The target is human small ribosomal subunit protein uS3m.

Target sequence: KNRAARVRVSKGDKPVTYEEAHAPHYIAHRKGWLSLHTGNLDGEDHAAERTVEDVFLRKFMWGTFPGCLADQLVLKRRGNQLEICAVVLRQLSPHKYYFLVGYSETLLSYFYKCPVRLHLQTVPSKVVYKYL

Starting nanobody, numbered sequentially along its chain: EVQLLESGGGEVQPGGSLRLSCAASGFTSGYSVESWYRQAPGKQREWVSVITQGGKTDYAESVKGRFTISRDNAKNTLYLQMSSLRAEDTAVYYCAKMQYDPNGRPYEYWGQGTLVTVKP

Co-folded model of the target and the binder:
């Protein structure tokens, strides 16, 4: 029989990474420390634009590497260069990861009109942040 | 019809050299990544080398310094120059190409392989 009000399902045993646990729009609250750029400095212009960029970049990585992100994403803005540092699972063949990196760097460079570098490191398993 | 056709395999003595070729046909121009893999008898296929669209190369540690990947875009041919060959390099070598198909989906294409035997 259907339980009258609702079903609450939580086993507290599902391991999740930090990126899985926090949606990209949590930049201001929970992910801002993973974004390294001058837009966080007092008196700097364009803080809102940098925040929107951070959200988009995290969504882009989530969509481009679905289920592959093993740890927190670190976003760096160094001069005119955008760097994305990610740890990915060692589950696809190496040429697939090279393909996705090149695709991502090319597309984002055109979109933002600046050089974009992806720095990937592969690991055998996800870095557990907590259990749900 | 798209095809990848490896050639250049054969028998060689330890310390010897071979150059493998992989002729690509039927592919449209576009973003791609090309690579070499190998599979020794009774073992899993392992990555050997990769070359990106922009010409960046990388190699497995076991072959670094001995193998060189290159590409001739005018001939649509991928090469693997192998030198200082060892018995453990004996395997069937495969070329692979990853490219978007006409529907915009990434597809992985493989050749049939060419056998390299390093006789002790």
């Amino acid at each position: 029989k259907n339980r009258a009000a609702r079903v609450r399902v939580s086993k507290g045993d599902k391991p999740v990474t930090y990126e899985e646990a926090h949606a990209p729009h949590y930049i201001a609250h929970r992910k801002g420390w993973l974004s390294l750029h001058t837009g966080n400095l007092d008196g700097e212009d364009h803080a809102a634009e940098r925040t929107v960029e951070d959200v988009f970049l995290r969504k882009f990585m989530w969509g481009t590497f679905p289920g592959c992100l093993a740890d927190q994403l670190v976003l760096k803005r160094r001069g005119n260069q955008l760097e994305i540092c990610a740890v990915v699972l060692r589950q696809l063949s190496p040429h697939k990861y090279y393909f996705l990196v090149g695709y991502s760097e090319t597309l984002l460079s055109y979109f933002y009109k600046c050089p974009v570098r992806l720095h990937l490191q592969t690991v055998p398993s996800k870095v557990v942040y907590k259990y749900l | 019809e798209v095809q990848l056709l490896e050639s250049g395999g054969g028998e060689v003595q330890p310390g010897g050299s071979l150059r493998l070729s992989c002729a690509a046909s039927g592919f449209t121009s576009g973003y791609s990544v090309e690579s070499w893999y190998r599979q020794a008898p009774g073992k899993q296929r392992e990555w050997v080398s990769v070359i990106t669209q922009g010409g960046k190369t990388d190699y497995a540690e076991s072959v670094k310094g001995r193998f060189t990947i290159s590409r001739d875009n005018a001939k649509n041919t991928l090469y693997l120059q192998m030198s200082s060959l060892r018995a453990e390099d004996t395997a069937v070598y495969y070329c692979a190409k990853m490219q978007y198909d006409p529907n915009g989906r990434p597809y992985e294409y493989w050749g049939q392989g060419t056998l390299v035997t390093v006789k002790p």

All structures and binding effects here are computed predictions, not experimental measurements.

## Mutant 1

What happens when the binder changes V to S at position 33 (CDR1) and P to V at position 106 (CDR3)?

Predicted binding is about the same, so the starting design remains the current lead. S33 trades packing against target Y98 and F99 for hydrogen bonds to H95, while V106 gains fuller contact with F99. These effects may cancel.

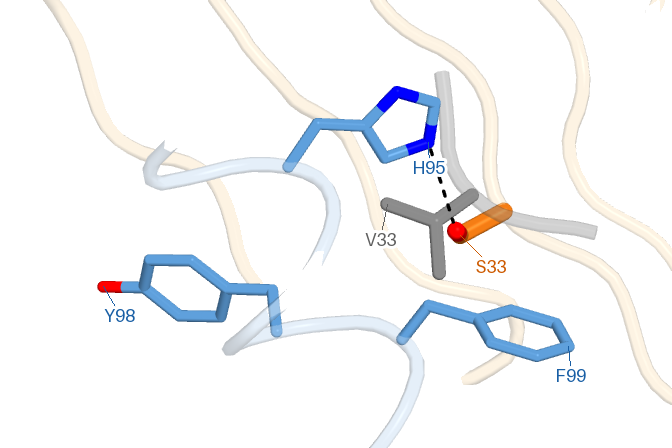
V to S at position 33, with the old side chain gray, the new one orange, and target H95, Y98 and F99 blue. Here and below, any dashes link polar atoms that lie close in one sampled model; the text counts only contacts that most of the models share.

## Mutant 2

What about V to S at position 50 (CDR2) with M to W at position 98 (CDR3)?

The calculation strongly disfavors the pair. V50 and M98 both lie against target H95, and the mutant cannot be placed reliably. Lost hydrophobic contact or crowding by tryptophan could be responsible.

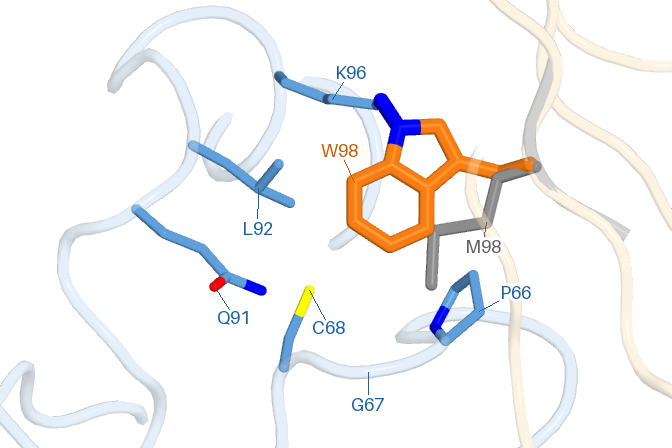
M to W at position 98, with the old binder overlaid on the new pose, near target P66, Q91, L92 and K96.

## Mutant 3

How does Y to V at position 31 (CDR1) fare with T to M at position 52 (CDR2)?

This mutant is predicted to bind more weakly. Y31 hydrogen-bonds to the target's F99 backbone and touches G102 and Y103, while T52 grazes Y98. Without a dependable new pose, the cause stays unclear.

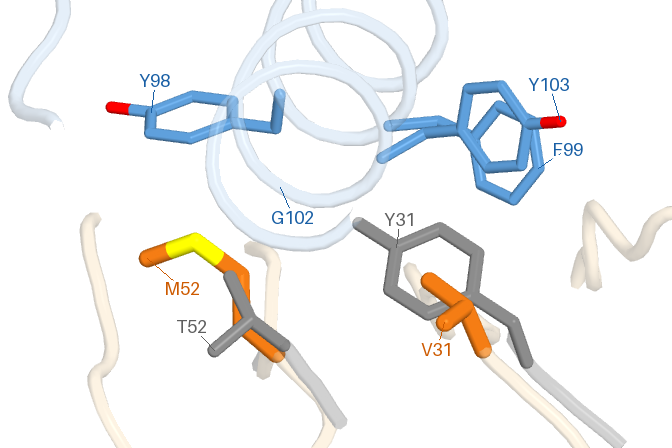
Y to V at position 31 and T to M at position 52, with target Y98, F99, G102 and Y103.

## Mutant 4

What follows from G to L at position 30 (CDR1) and Y to M at position 100 (CDR3)?

Tighter binding is predicted, and this becomes the current lead. Flexible methionine meets target F99 and Y103 as tyrosine does, and L30 makes no lasting contact, so the contacts leave the gain unexplained.

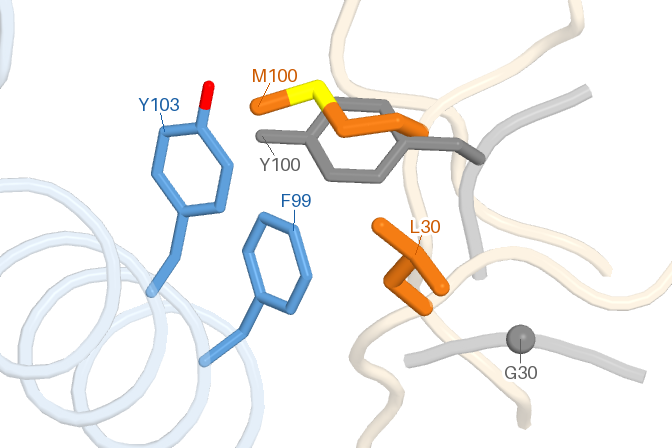
Y to M at position 100 and G to L at position 30, with target F99 and Y103.

## Mutant 5

What about V to I at position 33 with M to I at position 98?

The calculation is indifferent, and the current lead stays. Both isoleucines remain hydrophobic and keep their predecessors' target partners, including H95 and F99.

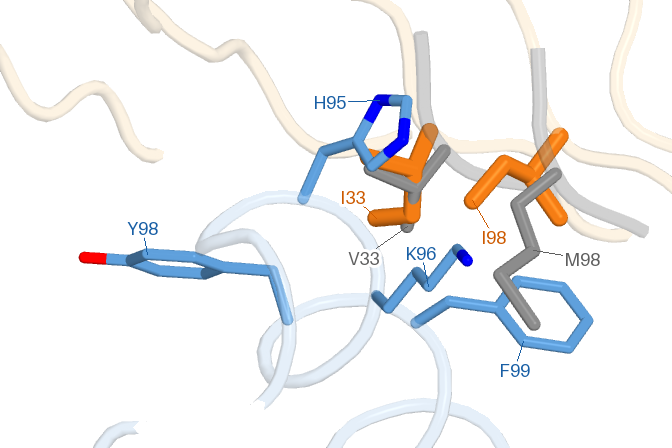
Isoleucines introduced at positions 33 and 98, with target H95, K96, Y98 and F99.

## Mutant 6

Within CDR3, what do M to I at position 100 and Y to S at position 107 do?

Predicted binding hardly moves, and neither is kept. I100 still rests against target F99 and Y103, while binder position 107 has no stable contact either way.

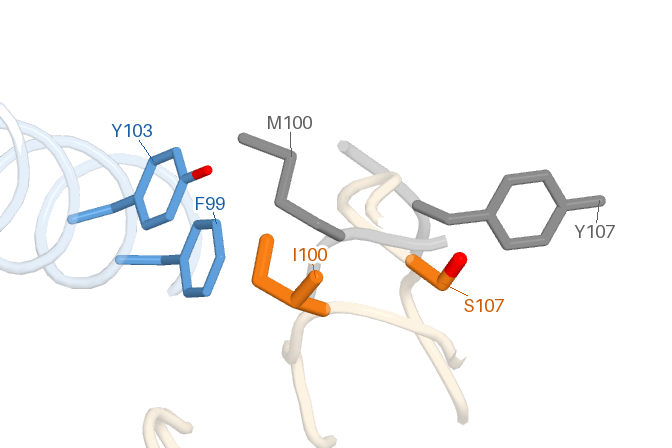
M to I at position 100 and Y to S at position 107, with target F99 and Y103.

## Mutant 7

How does CDR2 respond to T to W at position 52 and D to Q at position 58?

The mutant is predicted to bind much more weakly. D58 hydrogen-bonds to target Y98, with T52 nearby. Added bulk or lost charge might disrupt this arrangement, but the new pose is uncertain.

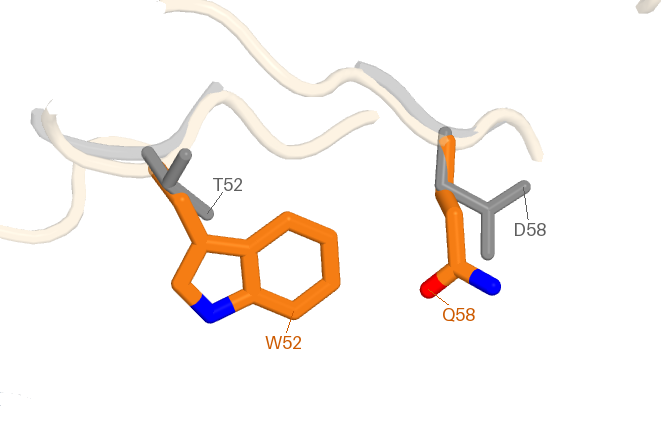
D to Q at position 58 and T to W at position 52, with the old binder overlaid on the new pose.

## Mutant 8

What comes of S to H at position 35 (CDR1) and E to W at position 108 (CDR3)?

Together they are heavily disfavored by the calculation. Both original residues touch target H95, and E108 forms a salt bridge with K96. Larger rings may crowd this area, though no trustworthy pose shows it.

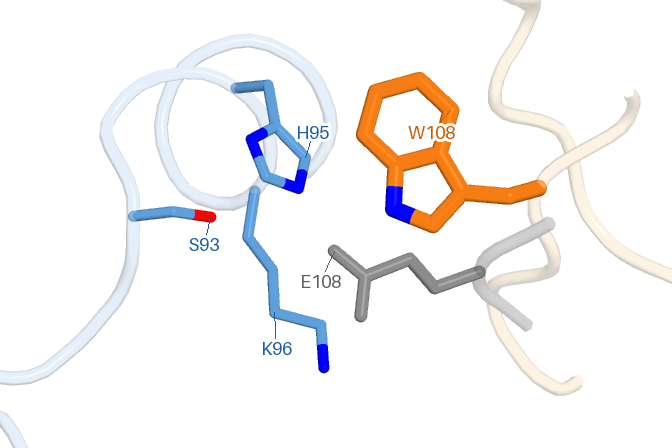
E to W at position 108, with target S93, H95 and K96.

## Mutant 9

What about N to D at position 103 and G to F at position 104, both in CDR3?

The calculation favors this mutant, making it the current lead. Unlike glycine, F104 reaches target L107 and Y110, and it forms a backbone hydrogen bond with target Y103. Covering more hydrophobic helix surface plausibly helps, although binder D103, which lacks steady contacts, may also contribute.

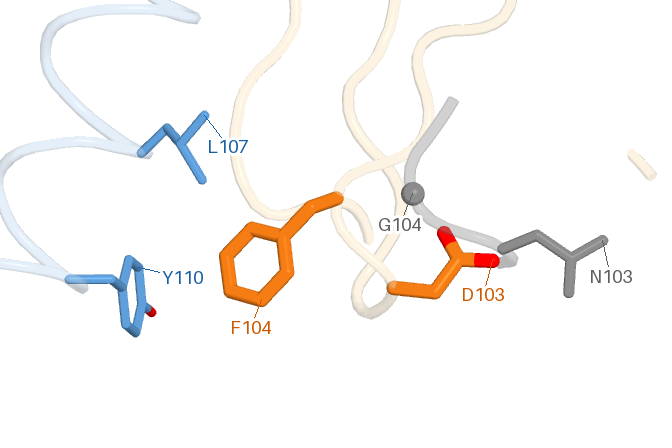
G to F at position 104 and N to D at position 103, with the old binder overlaid on the new pose, near target L107 and Y110.

## Mutant 10

How does K to R at position 56 (CDR2) combine with M to I at position 100?

Weaker binding is predicted. Arginine preserves lysine's contact with target Y98, but I100 loses target T106 and L107, and binder F104 loses its backbone hydrogen bond. Either mutation could be responsible.

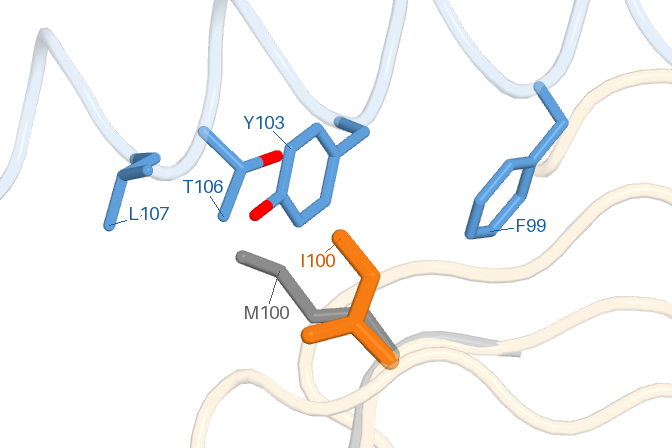
M to I at position 100, with target F99, Y103, T106 and L107.

## Mutant 11

What does Y to V at position 31 do alone?

It is neutral in the calculation and is not kept. Valine retains target F99 and exchanges G102 for Y103 and T106, suggesting that the current lead needs no ring here.

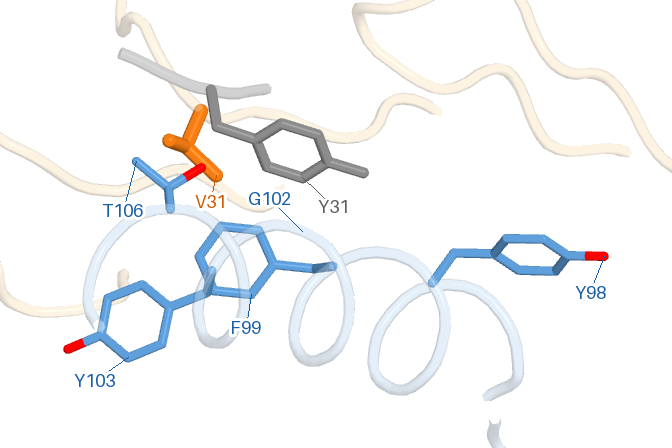
Y to V at position 31, with target F99, G102, Y103 and T106.

## Mutant 12

And V to L at position 33?

Leucine is predicted to bind more weakly. It adds target H95 to valine's Y98 and F99 contacts, but binder Y37 loses its hydrogen bond to H95, and binder M98 loses target K96. The longer side chain may displace its neighbors.

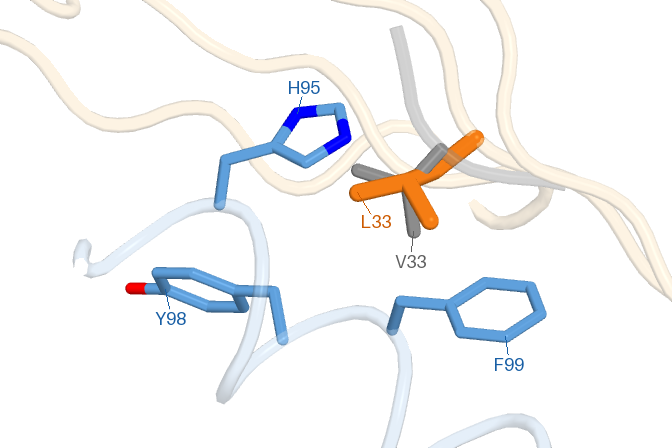
V to L at position 33, with target H95, Y98 and F99.

## Mutant 13

What happens with K to Y at position 56 plus M to I at position 100?

The calculation disfavors them. Y56 adds a hydrogen bond to target Y98, yet I100 again gives up target T106 and L107, and binder F104's backbone bond disappears.

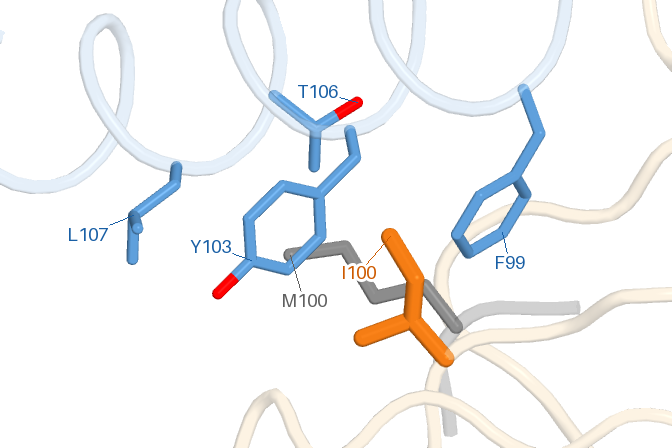
M to I at position 100, beside target F99, Y103, T106 and L107.

## Mutant 14

How does M to I at position 100 fare by itself?

Predicted binding is essentially unchanged, and methionine stays. Contacts with target T106 and L107 vanish here too, apparently at little cost. The two earlier setbacks therefore likely involve replacing binder K56, alone or in combination with I100.

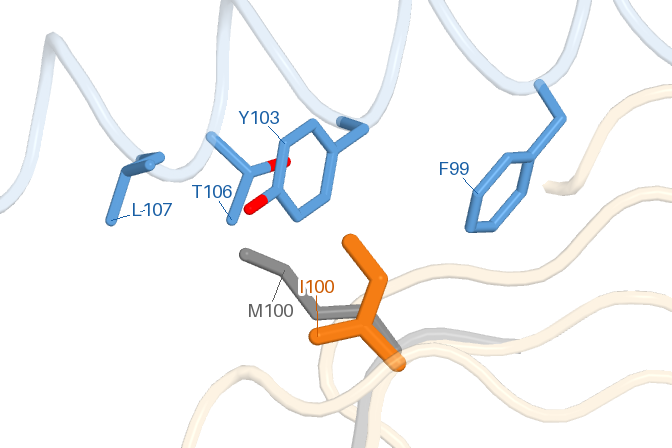
M to I at position 100, near target F99, Y103, T106 and L107.

## Mutant 15

What if M to I at position 100 accompanies F to G at position 104?

This pair is predicted to bind more weakly. Glycine loses the packing against target L107 and Y110 and the backbone bond to Y103. Since I100 alone is neutral, removing the phenyl ring probably explains the decline.

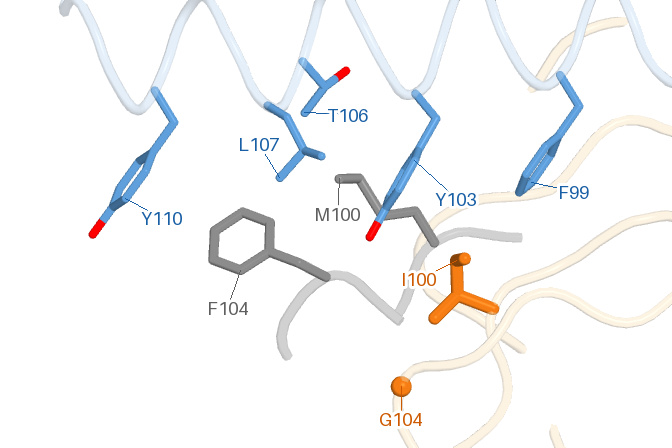
M to I at position 100 and F to G at position 104, with target F99, Y103, L107 and Y110.

## Mutant 16

What about M to L at position 98 with P to Y at position 106?

The calculation shows no clear preference, so neither carries forward. L98 keeps target H95, K96 and F99, and Y106 keeps F99 and Y103, suggesting that different shapes can supply this packing.

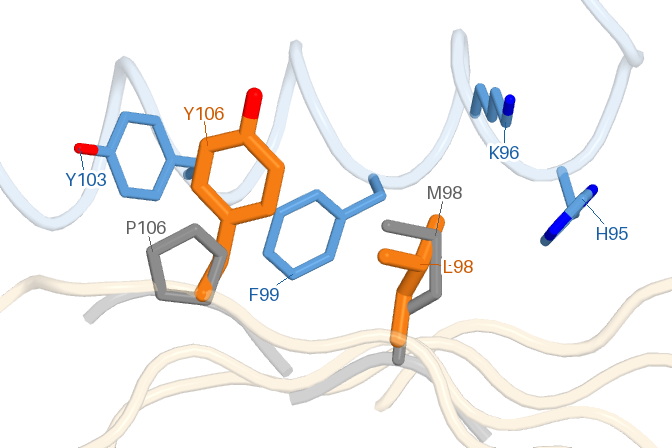
M to L at position 98 and P to Y at position 106, with target H95, K96, F99 and Y103.

## Mutant 17

What does Y to G at position 107 do in CDR3?

The mutant is predicted to bind more tightly and becomes the current lead. Neither residue consistently touches the target, so contacts offer no explanation. Glycine may allow a loop shape less accessible to tyrosine or serine.

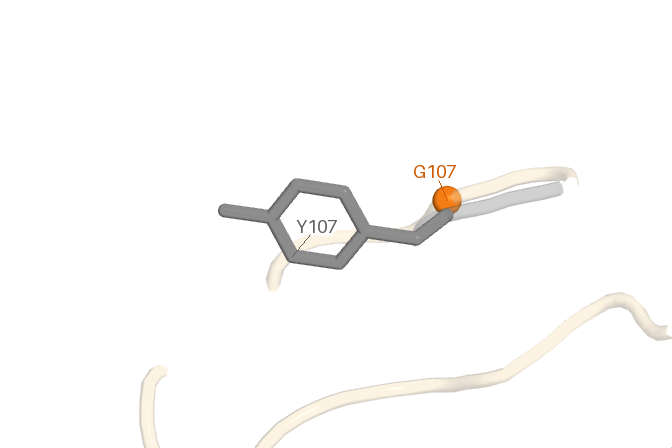
Y to G at binder position 107.

## Mutant 18

And M to V at position 100?

Much weaker binding is predicted. Valine keeps target Y103 but loses T106 and L107, while binder F104's backbone bond and P106's packing with Y103 disappear. Valine may be too short, though isoleucine sheds similar contacts at little cost, so the explanation is incomplete.

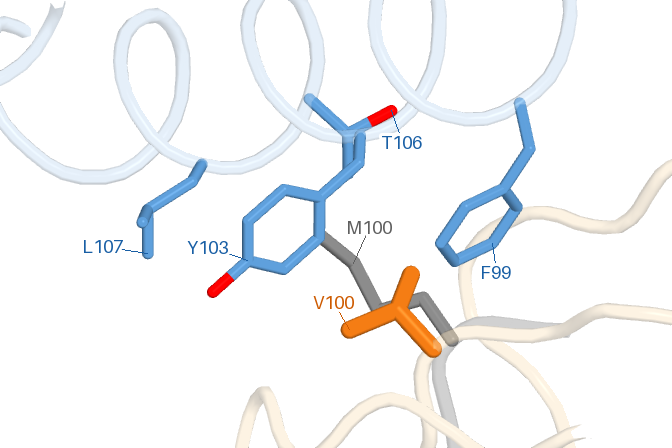
M to V at position 100, with target F99, Y103, T106 and L107.

## Mutant 19

What does E to W at position 108 do alone?

Predicted binding stays level, and glutamate remains. E108 now only brushes target H95 and K96, whereas tryptophan leans against K96. This tolerance casts suspicion on binder H35 in mutant 8, although the current lead has changed since then.

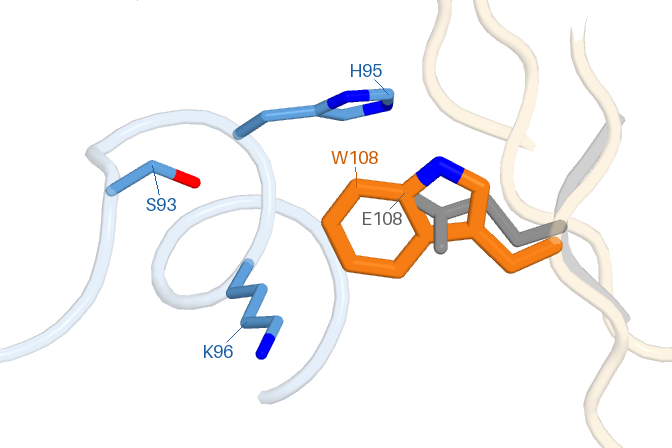
E to W at position 108, near target S93, H95 and K96.

## The best design

Mutant 17 is the best overall, predicted to bind far more tightly than the start, with moderate confidence in its interface. It carries G to L at position 30, Y to M at 100, N to D at 103, G to F at 104 and Y to G at 107.

Final sequence: EVQLLESGGGEVQPGGSLRLSCAASGFTSLYSVESWYRQAPGKQREWVSVITQGGKTDYAESVKGRFTISRDNAKNTLYLQMSSLRAEDTAVYYCAKMQMDPDFRPGEYWGQGTLVTVKP

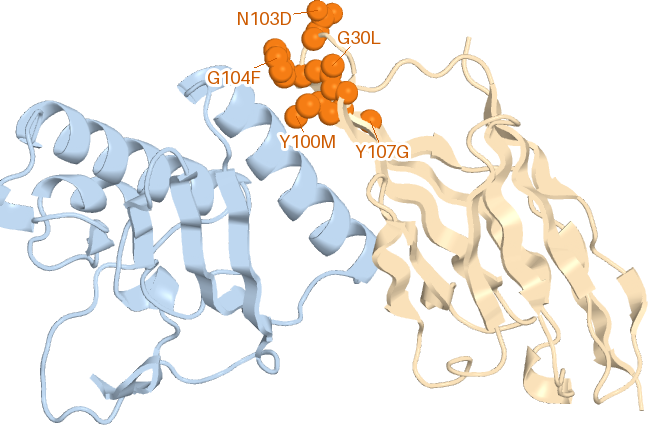
The final complex, with the target pale blue, the binder pale orange and mutated side chains as orange spheres.

## What does this target want from a binder?

The predictions favor hydrophobic coverage of the target helix. Compact binder V33 meets target Y98 and F99, and binder Y31, M98 and P106 also cover F99. Methionine at position 100, with isoleucine tolerated, lies against target Y103, and aromatic F104 extends the interface to target L107 and Y110. Glycine is favored at binder position 107.

Polar contacts complete the modelled site: binder S35 bonds to target H95, framework Y37 to target S93, and D58 to target Y98, while framework W47 covers target P94.

The calculations argue against leucine at binder position 33, valine at 100 and glycine at 104. They also suggest caution at positions 35, 50, 52, 56 and 58, and with tryptophan at 98, although that evidence comes only from paired mutations.